# Designing a minibinder for AseR

The target is the HTH-type transcriptional repressor AseR from Eubacteriales.

Target sequence: MEKCHERRLELAEELKSCQKAFIALGDETRQQIIITLLESEVHGIRVGEITEKTHLSRPAVSHHLRILKEAGIVSMYREGTKNYYYVNAYETIWKKIGNLFTKINEIVDEISEKECSKSQIEIESNKDFI

Starting binder: GDDEDEEELEALERFLRRLARIKARFKSGGKKPSPFERKGIIFRVLAEYFENNPDDDDDDEFEEEALEVLADFFAELAEKAAKKQ

A model of the two together, with the target as the first chain:
Amino acid sequence: MEKCHERRLELAEELKSCQKAFIALGDETRQQIIITLLESEVHGIRVGEITEKTHLSRPAVSHHLRILKEAGIVSMYREGTKNYYYVNAYETIWKKIGNLFTKINEIVDEISEKECSKSQIEIESNKDFI
Amino acid sequence: GDDEDEEELEALERFLRRLARIKARFKSGGKKPSPFERKGIIFRVLAEYFENNPDDDDDDEFEEEALEVLADFFAELAEKAAKKQ
Repeated sequence: MEKCHERRLELAEELKSCQKAFIALGDETRQQIIITLLESEVHGIRVGEITEKTHLSRPAVSHHLRILKEAGIVSMYREGTKNYYYVNAYETIWKKIGNLFTKINEIVDEISEKECSKSQIEIESNKDFI
Repeated sequence: GDDEDEEELEALERFLRRLARIKARFKSGGKKPSPFERKGIIFRVLAEYFENNPDDDDDDEFEEEALEVLADFFAELAEKAAKKQ
């Protein structure tokens, strides 16, 4: 069915559009920084606070923040000469990742039923498996 | 050309069918994976997708490694979530 083919092509494009974000997220040090930002009770924290909480050097934190910012995973705002970093849930990359998982889940459910495959696969009623 | 699209579609179909088989195994095993565990599974299978469908770009090995690290990250989150219960 051409509709199944079109959806696969769209999914492949979406996977490619998320590659930079996956690379940025797929680093243990950057994950420590992300967790630090998410656990912060204040909106936006400075490099100095991140170095204290992660025990990473200031140059390492700055380097990884640049990578995360360029990938769209974190954002920065400025007050005077001070830069504050935070995870921006409204960035398009986070929205793209969420949409990607939703689309994967939908297609996997269709394969499990009969839209694209009708073989020996058991049909599941739980559509939020992924 | 069009041959590149067909190879991408075949690799993508293998990725989707592998996820469907994993879903079926959880159902027959009577287990429901947590939301974090599910994301980890997706990233681990996605690493296989990029390994088996490499571009001519040198980034493929780096992307596979990054996806495996990301899969481990969600597995750790799933364990932490289970401990807080």

None of these binders has been made or tested; all structures and binding effects are predictions.

## Helix 1 and its neighbours

Trial 1. Is L12E+I42K+F73D expected to increase affinity? Binder L12 (helix 1) packs on target R8 and L11, I42 (helix 2) on target F101, and F73 (helix 3) on target Q31 and I35.

Result: No; a large decrease is expected, and no reliable pose emerges. Charges probably suit these largely nonpolar contacts poorly.

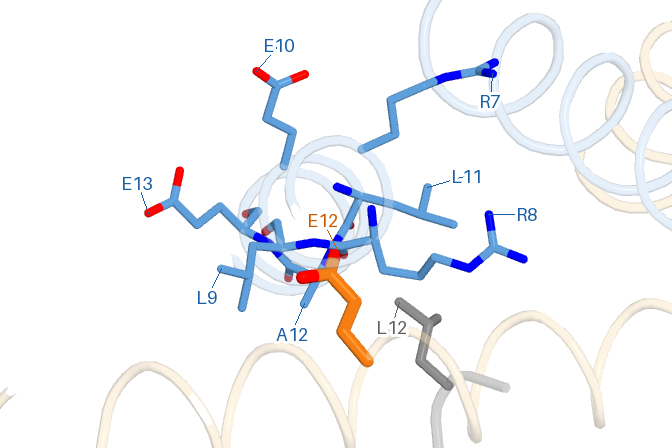
L12E overlaid on the earlier pose near target R8 and L11, with the old side chain gray, the new one orange and target residues blue. Dashes in these pictures mark polar contacts in a single prediction; only those that persist from model to model count as bonds in the text.

Trial 2. Does I22Q+K23S+F73M tend to improve or spoil predicted binding? In helix 1, binder I22 grazes target F129 and K23 forms a salt bridge with target D109; F73 meets target Q31 and I35.

Result: It spoils predicted binding badly, leaving the pose uncertain. Serine cannot form that salt bridge, which may contribute.

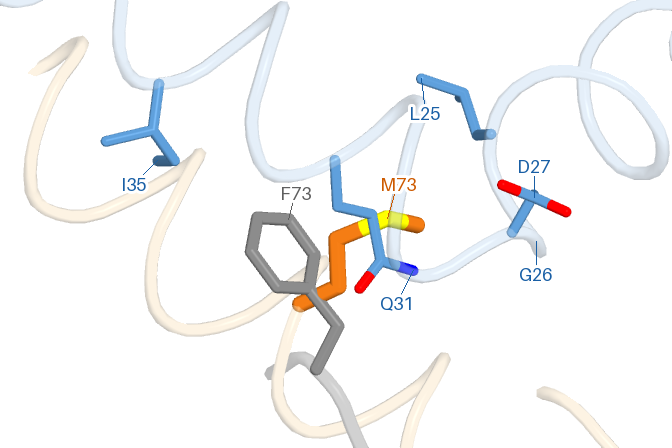
F73M overlaid on the earlier pose near target Q31 and I35.

Trial 3. Would E13S+K23E+E63Q be expected to raise or lower binding? Binder E13 (helix 1) and K23 pair with target R8 and D109 respectively, while loop residue E63 touches target Q19 and I23.

Result: Lower it, the prediction says, with no dependable pose. Glutamate at 23 would plausibly repel target D109.

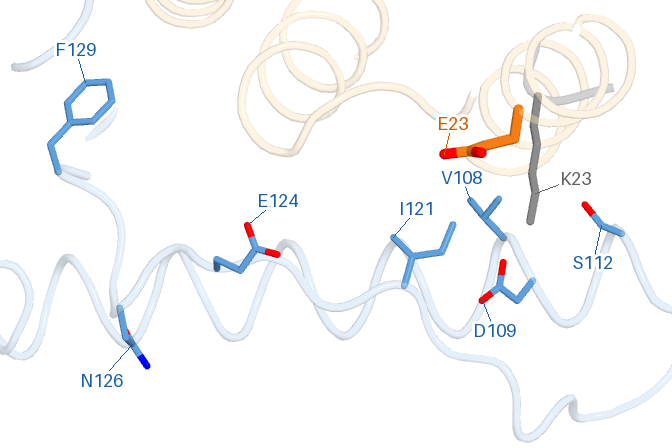
K23E near target V108, D109 and S112.

## Helices 2 and 3

Trial 4. Which way does E13D+L46A+F73I move predicted binding? Binder E13 pairs with target R8, L46 (helix 2) packs on target L15 and F22, and F73 on target Q31 and I35.

Result: Upward: predicted binding improves, and this becomes the running best. D13 loses the salt bridge, A46 keeps only target F22, and I73 adds target L25, I34 and L38. The pose shifts, bringing binder F15 onto target L15 and moving binder F43 from target F101 to L25. Smaller nonpolar side chains may let the helices seat better, though no mutation is tested alone.

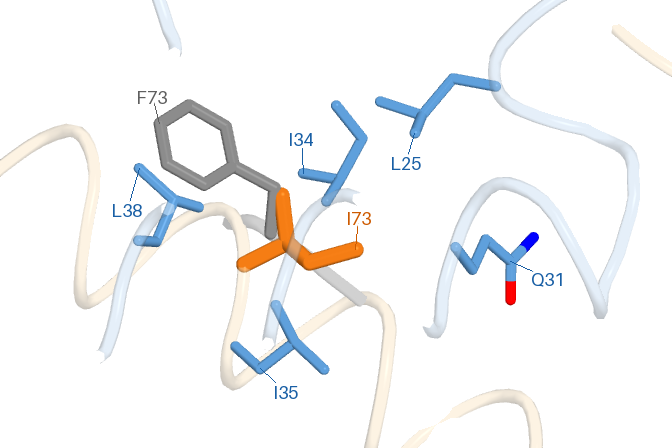
F73I among target L25, Q31, I34, I35 and L38, with the old binder overlaid on the new pose.

Trial 5. Is F43L+A47L+A81Q expected to increase affinity? In helix 2, binder F43 packs on target F22 and L25, and A47 only brushes target F22 and G26. Binder A81 (helix 3) has no lasting contact.

Result: Yes, an increase is expected, and these mutations join the running best. L43 keeps the same partners, while L47 packs on target F22 and I23. Q81 hydrogen-bonds to the backbone of target A89 and touches Y90, and binder K80 gains a backbone hydrogen bond with target Y90. Fuller packing and an anchored helix end probably outweigh lost contacts, such as binder I73 with target L25.

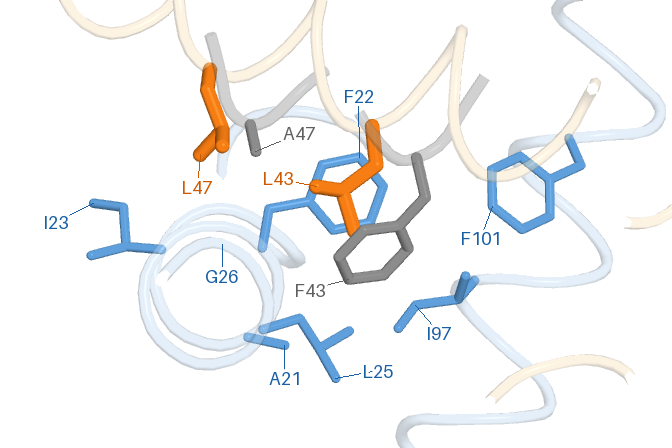
F43L and A47L near target F22, I23 and L25.

Trial 6. Does K39R+I73A+K84Q tend to improve or spoil modelled binding? Binder K39 (helix 2) lies against target F101, I73 against target Q31, I34 and I35, and K84 (helix 3) against target Y90.

Result: It spoils modelled binding severely. The pose shifts, R39 and Q84 make no steady contact, and A73 reaches only target L38. Alanine is probably too small to fill isoleucine's place.

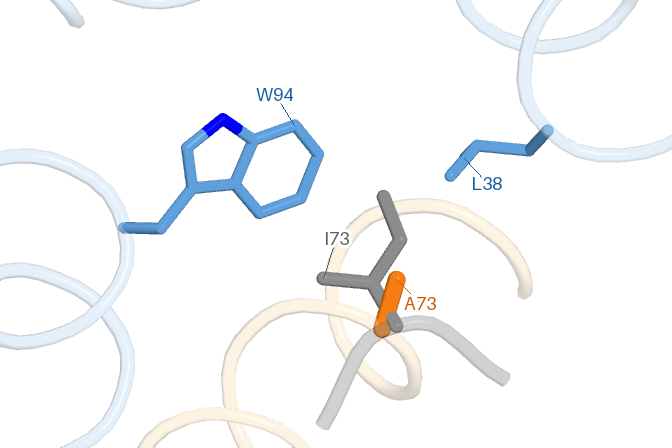
I73A near target L38 and W94, with the old binder overlaid on the new pose.

## The nonpolar core and its charged rim

Trial 7. Relative to the running best, would E8I+F15K+L77R be expected to raise or lower binding? Binder E8 (helix 1) touches target A12 and pairs with target K16. Binder F15 packs on target L15 and I104, and L77 (helix 3) on target L38, A89 and W94.

Result: Lower it sharply, as computed, and no convincing pose appears. Removing a salt bridge while putting charges into nonpolar sites is the likely cost.

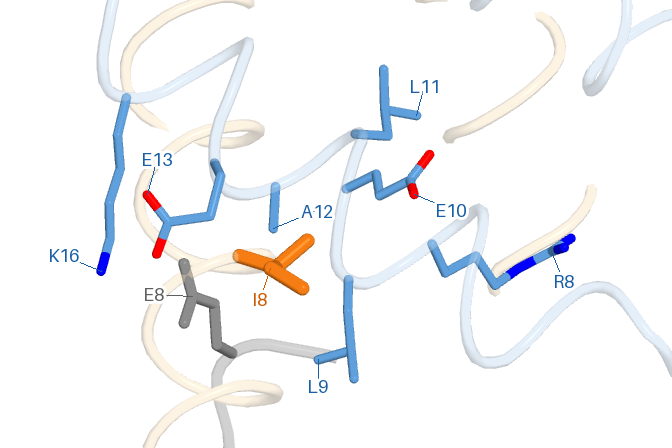
E8I overlaid on the earlier pose near target A12 and K16.

Trial 8. Which way does L16Y+K23E+L70A move computed binding? Binder L16 (helix 1) packs on target L11 and I107, K23 pairs with target D109, and L70 (helix 3) touches target Q31.

Result: Downward: predicted binding deteriorates greatly, with the pose unresolved. The charge reversal at 23 is again suspect, and tyrosine may fit poorly at 16.

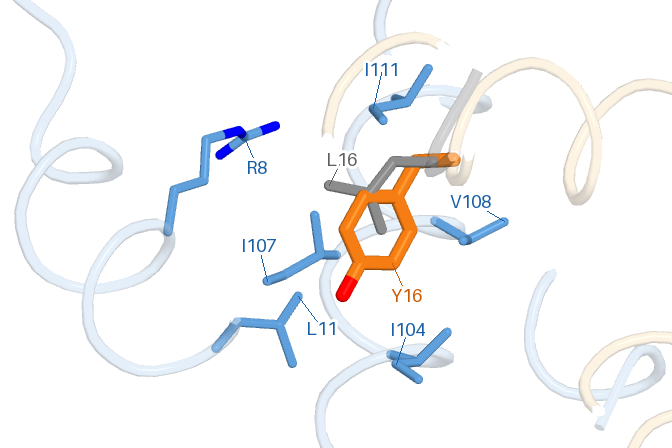
L16Y overlaid on the earlier pose near target L11 and I107.

Trial 9. Is I42Q+A46W+E76N expected to increase affinity? Binder I42 packs on target F101 and I104, and A46 on target F22. Binder E76 (helix 3) touches target L38, close to the like charge of E39.

Result: No; a steep decrease is expected, without a trustworthy pose. Polarity at 42 and bulk at 46 may outweigh any relief of charge repulsion.

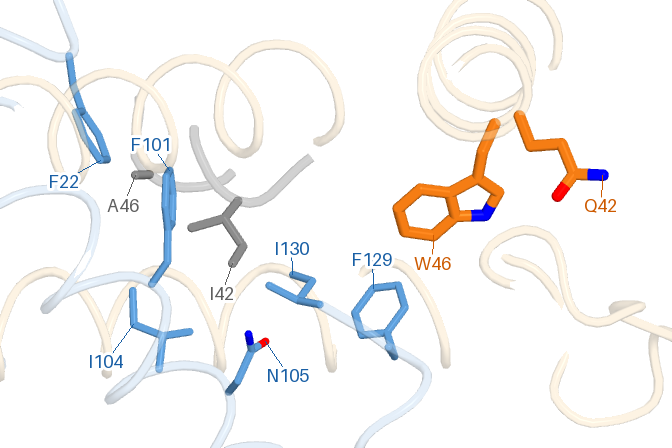
I42Q and A46W overlaid on the earlier pose near target F22, F101 and I104.

Trial 10. Does L16A+F50I+I73A tend to improve or spoil predicted binding? Binder L16 meets target L11 and I107, F50 (helix 2) covers target L15, Q19 and F22, and I73 meets target Q31, I34 and I35.

Result: It spoils predicted binding heavily, and no pose is secure. Every side chain shrinks, probably leaving gaps under each helix.

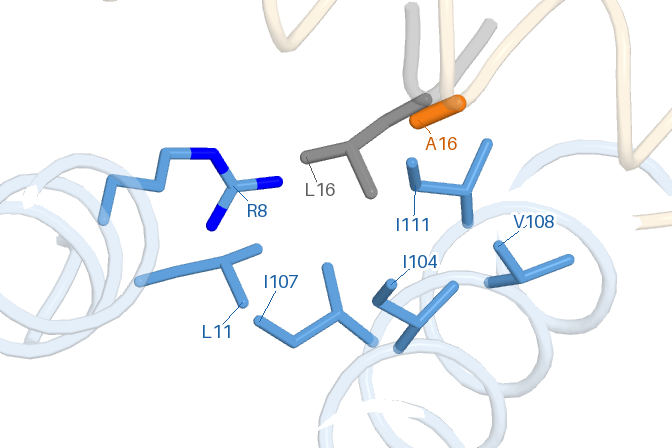
L16A overlaid on the earlier pose near target L11 and I107.

## Around target F101 and D109

Trial 11. Would K27H+F74E+E76D be predicted to raise or lower binding? Binder K27 (helix 1) has no steady partner, F74 (helix 3) packs on target F101, and E76 on target L38, near E39.

Result: Lower it greatly, according to the model, which finds no firm pose. Replacing an aromatic contact with a charge is the likeliest cause.

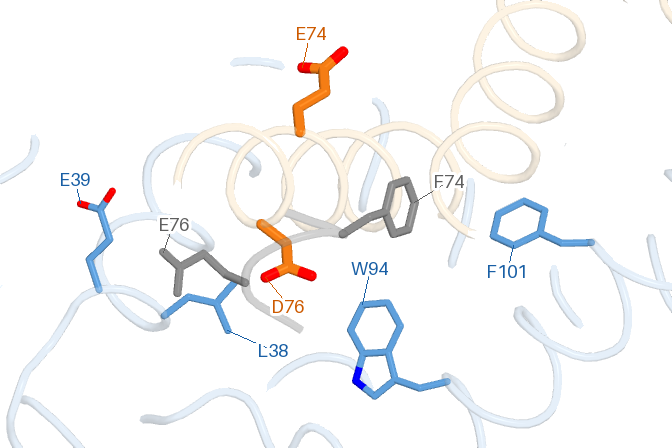
E76D and F74E overlaid on the earlier pose near target L38, E39 and F101.

Trial 12. Which way does K23R+R38F+I42V move modelled binding? Binder K23 pairs with target D109, R38 (helix 2) has no lasting contact, and I42 packs on target F101 and I104.

Result: Neither way: predicted binding is about the same, so the running best stays. R23 keeps the salt bridge and adds target V108, F38 touches target N105, and V42 keeps its partners. Binder R17 also pairs with target E115. Conserved chemistry at 23 and 42 probably explains the tolerance, but the added contacts bring no evident gain.

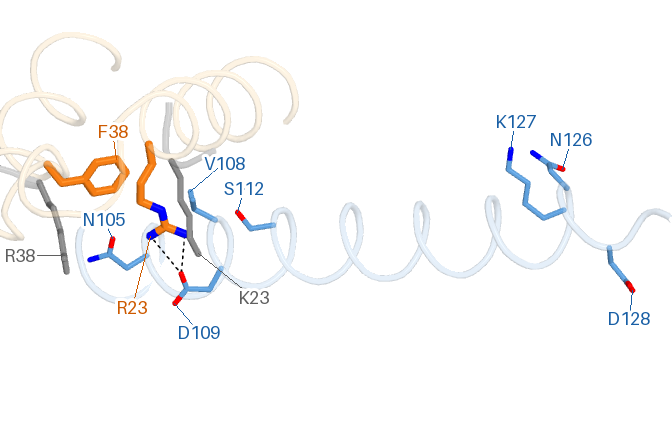
K23R and R38F near target N105, V108 and D109.

## Along the target's first helix

Trial 13. Is L16W+K39F+F50S expected to increase affinity? Binder L16 contacts target L11 and I107, K39 target F101, and F50 target L15, Q19 and F22.

Result: No; a large decrease is expected, with the pose in doubt. Tryptophan may crowd its site, while serine cannot replace a ring's broad packing.

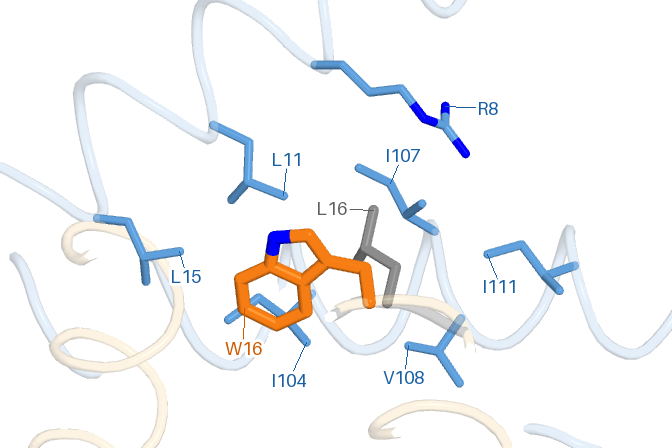
L16W overlaid on the earlier pose near target L11 and I107.

Trial 14. Does L9I+L43R+F50L tend to improve or spoil computed binding? Binder L9 (helix 1) packs on target H5, R8 and L9. Binder L43 meets target F22 and L25, and F50 target L15, Q19 and F22.

Result: It spoils computed binding badly, and no credible pose remains. Arginine at 43 would probably bury a charge, so the milder mutations cannot be judged separately.

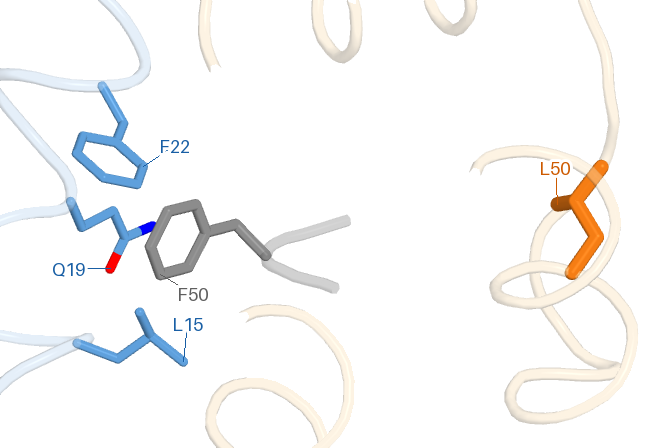
F50L overlaid on the earlier pose near target L15, Q19 and F22.

Trial 15. Would L16M+Y49L+E76D be expected to raise or lower binding? Binder L16 touches target L11 and I107, Y49 (helix 2) target L15, and E76 target L38, near E39.

Result: Lower it sharply, the prediction says, with no settled pose. The contacts do not explain so large a loss from such mild changes.

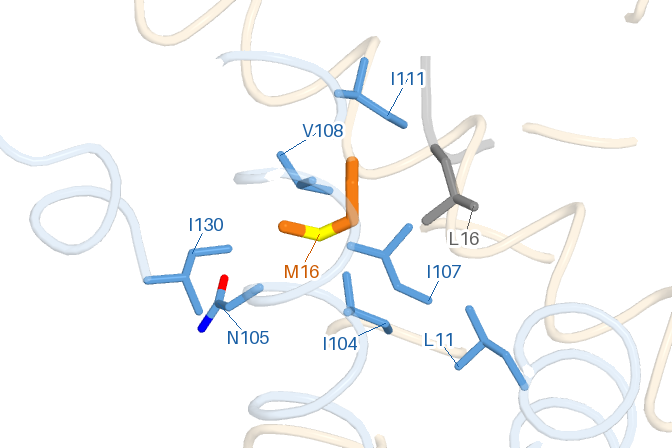
L16M overlaid on the earlier pose near target L11 and I107.

Trial 16. Which way does L9K+F15L+F74L move predicted binding? Binder L9 packs on target H5, R8 and L9, binder F15 on target L15 and I104, and binder F74 on target F101.

Result: Downward: predicted binding falls steeply, and the pose is unreliable. Lysine may repel target R8, and leucines offer less surface than the rings they replace.

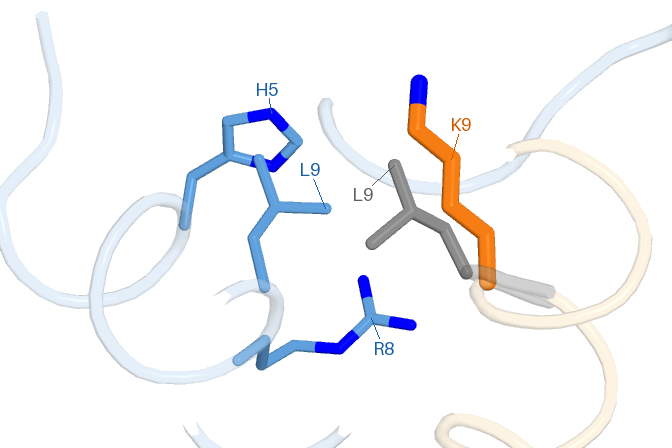
L9K near target H5, R8 and L9.

## The whole interface

The best design comes from trial 5 and carries E13D+F43L+L46A+A47L+F73I+A81Q. It is predicted to bind far better than the start, with a confidently modelled interface.

Final binder: GDDEDEEELEALDRFLRRLARIKARFKSGGKKPSPFERKGIILRVALEYFENNPDDDDDDEFEEEALEVLADIFAELAEKQAKKQ

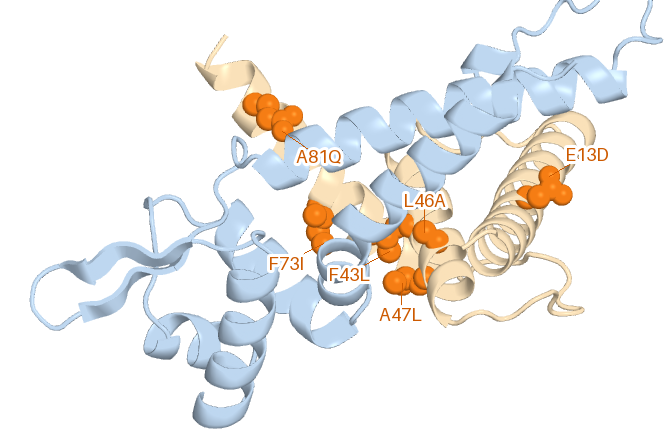
The final complex, with the target pale blue, the binder pale orange and side chains that differ from the start as orange spheres.

Because mutations always come in groups, individual preferences are inferences. The predictions favor a nonpolar core spanning the binder's helices. Helix 1 offers leucines at 9, 12 and 16 and phenylalanine at 15 to the target's first helix, I104 and I107. Around target F22, the favored binder residues are a small A46, aliphatic L43 and L47, and aromatic F50. Target F101 suits isoleucine or valine at binder 42 and phenylalanine at 74, while binder I73 and L77 cover target I34, I35, L38 and W94.

At the rim, the predictions favor lysine or arginine at binder 23 facing target D109, binder E8 facing target K16, and binder K80 and Q81 hydrogen-bonding to the target's A89–Y90 loop. They disfavor charges in the core, an acid at 23, bulk at 46, alanine at 73, and every tested replacement of binder L16 or F50.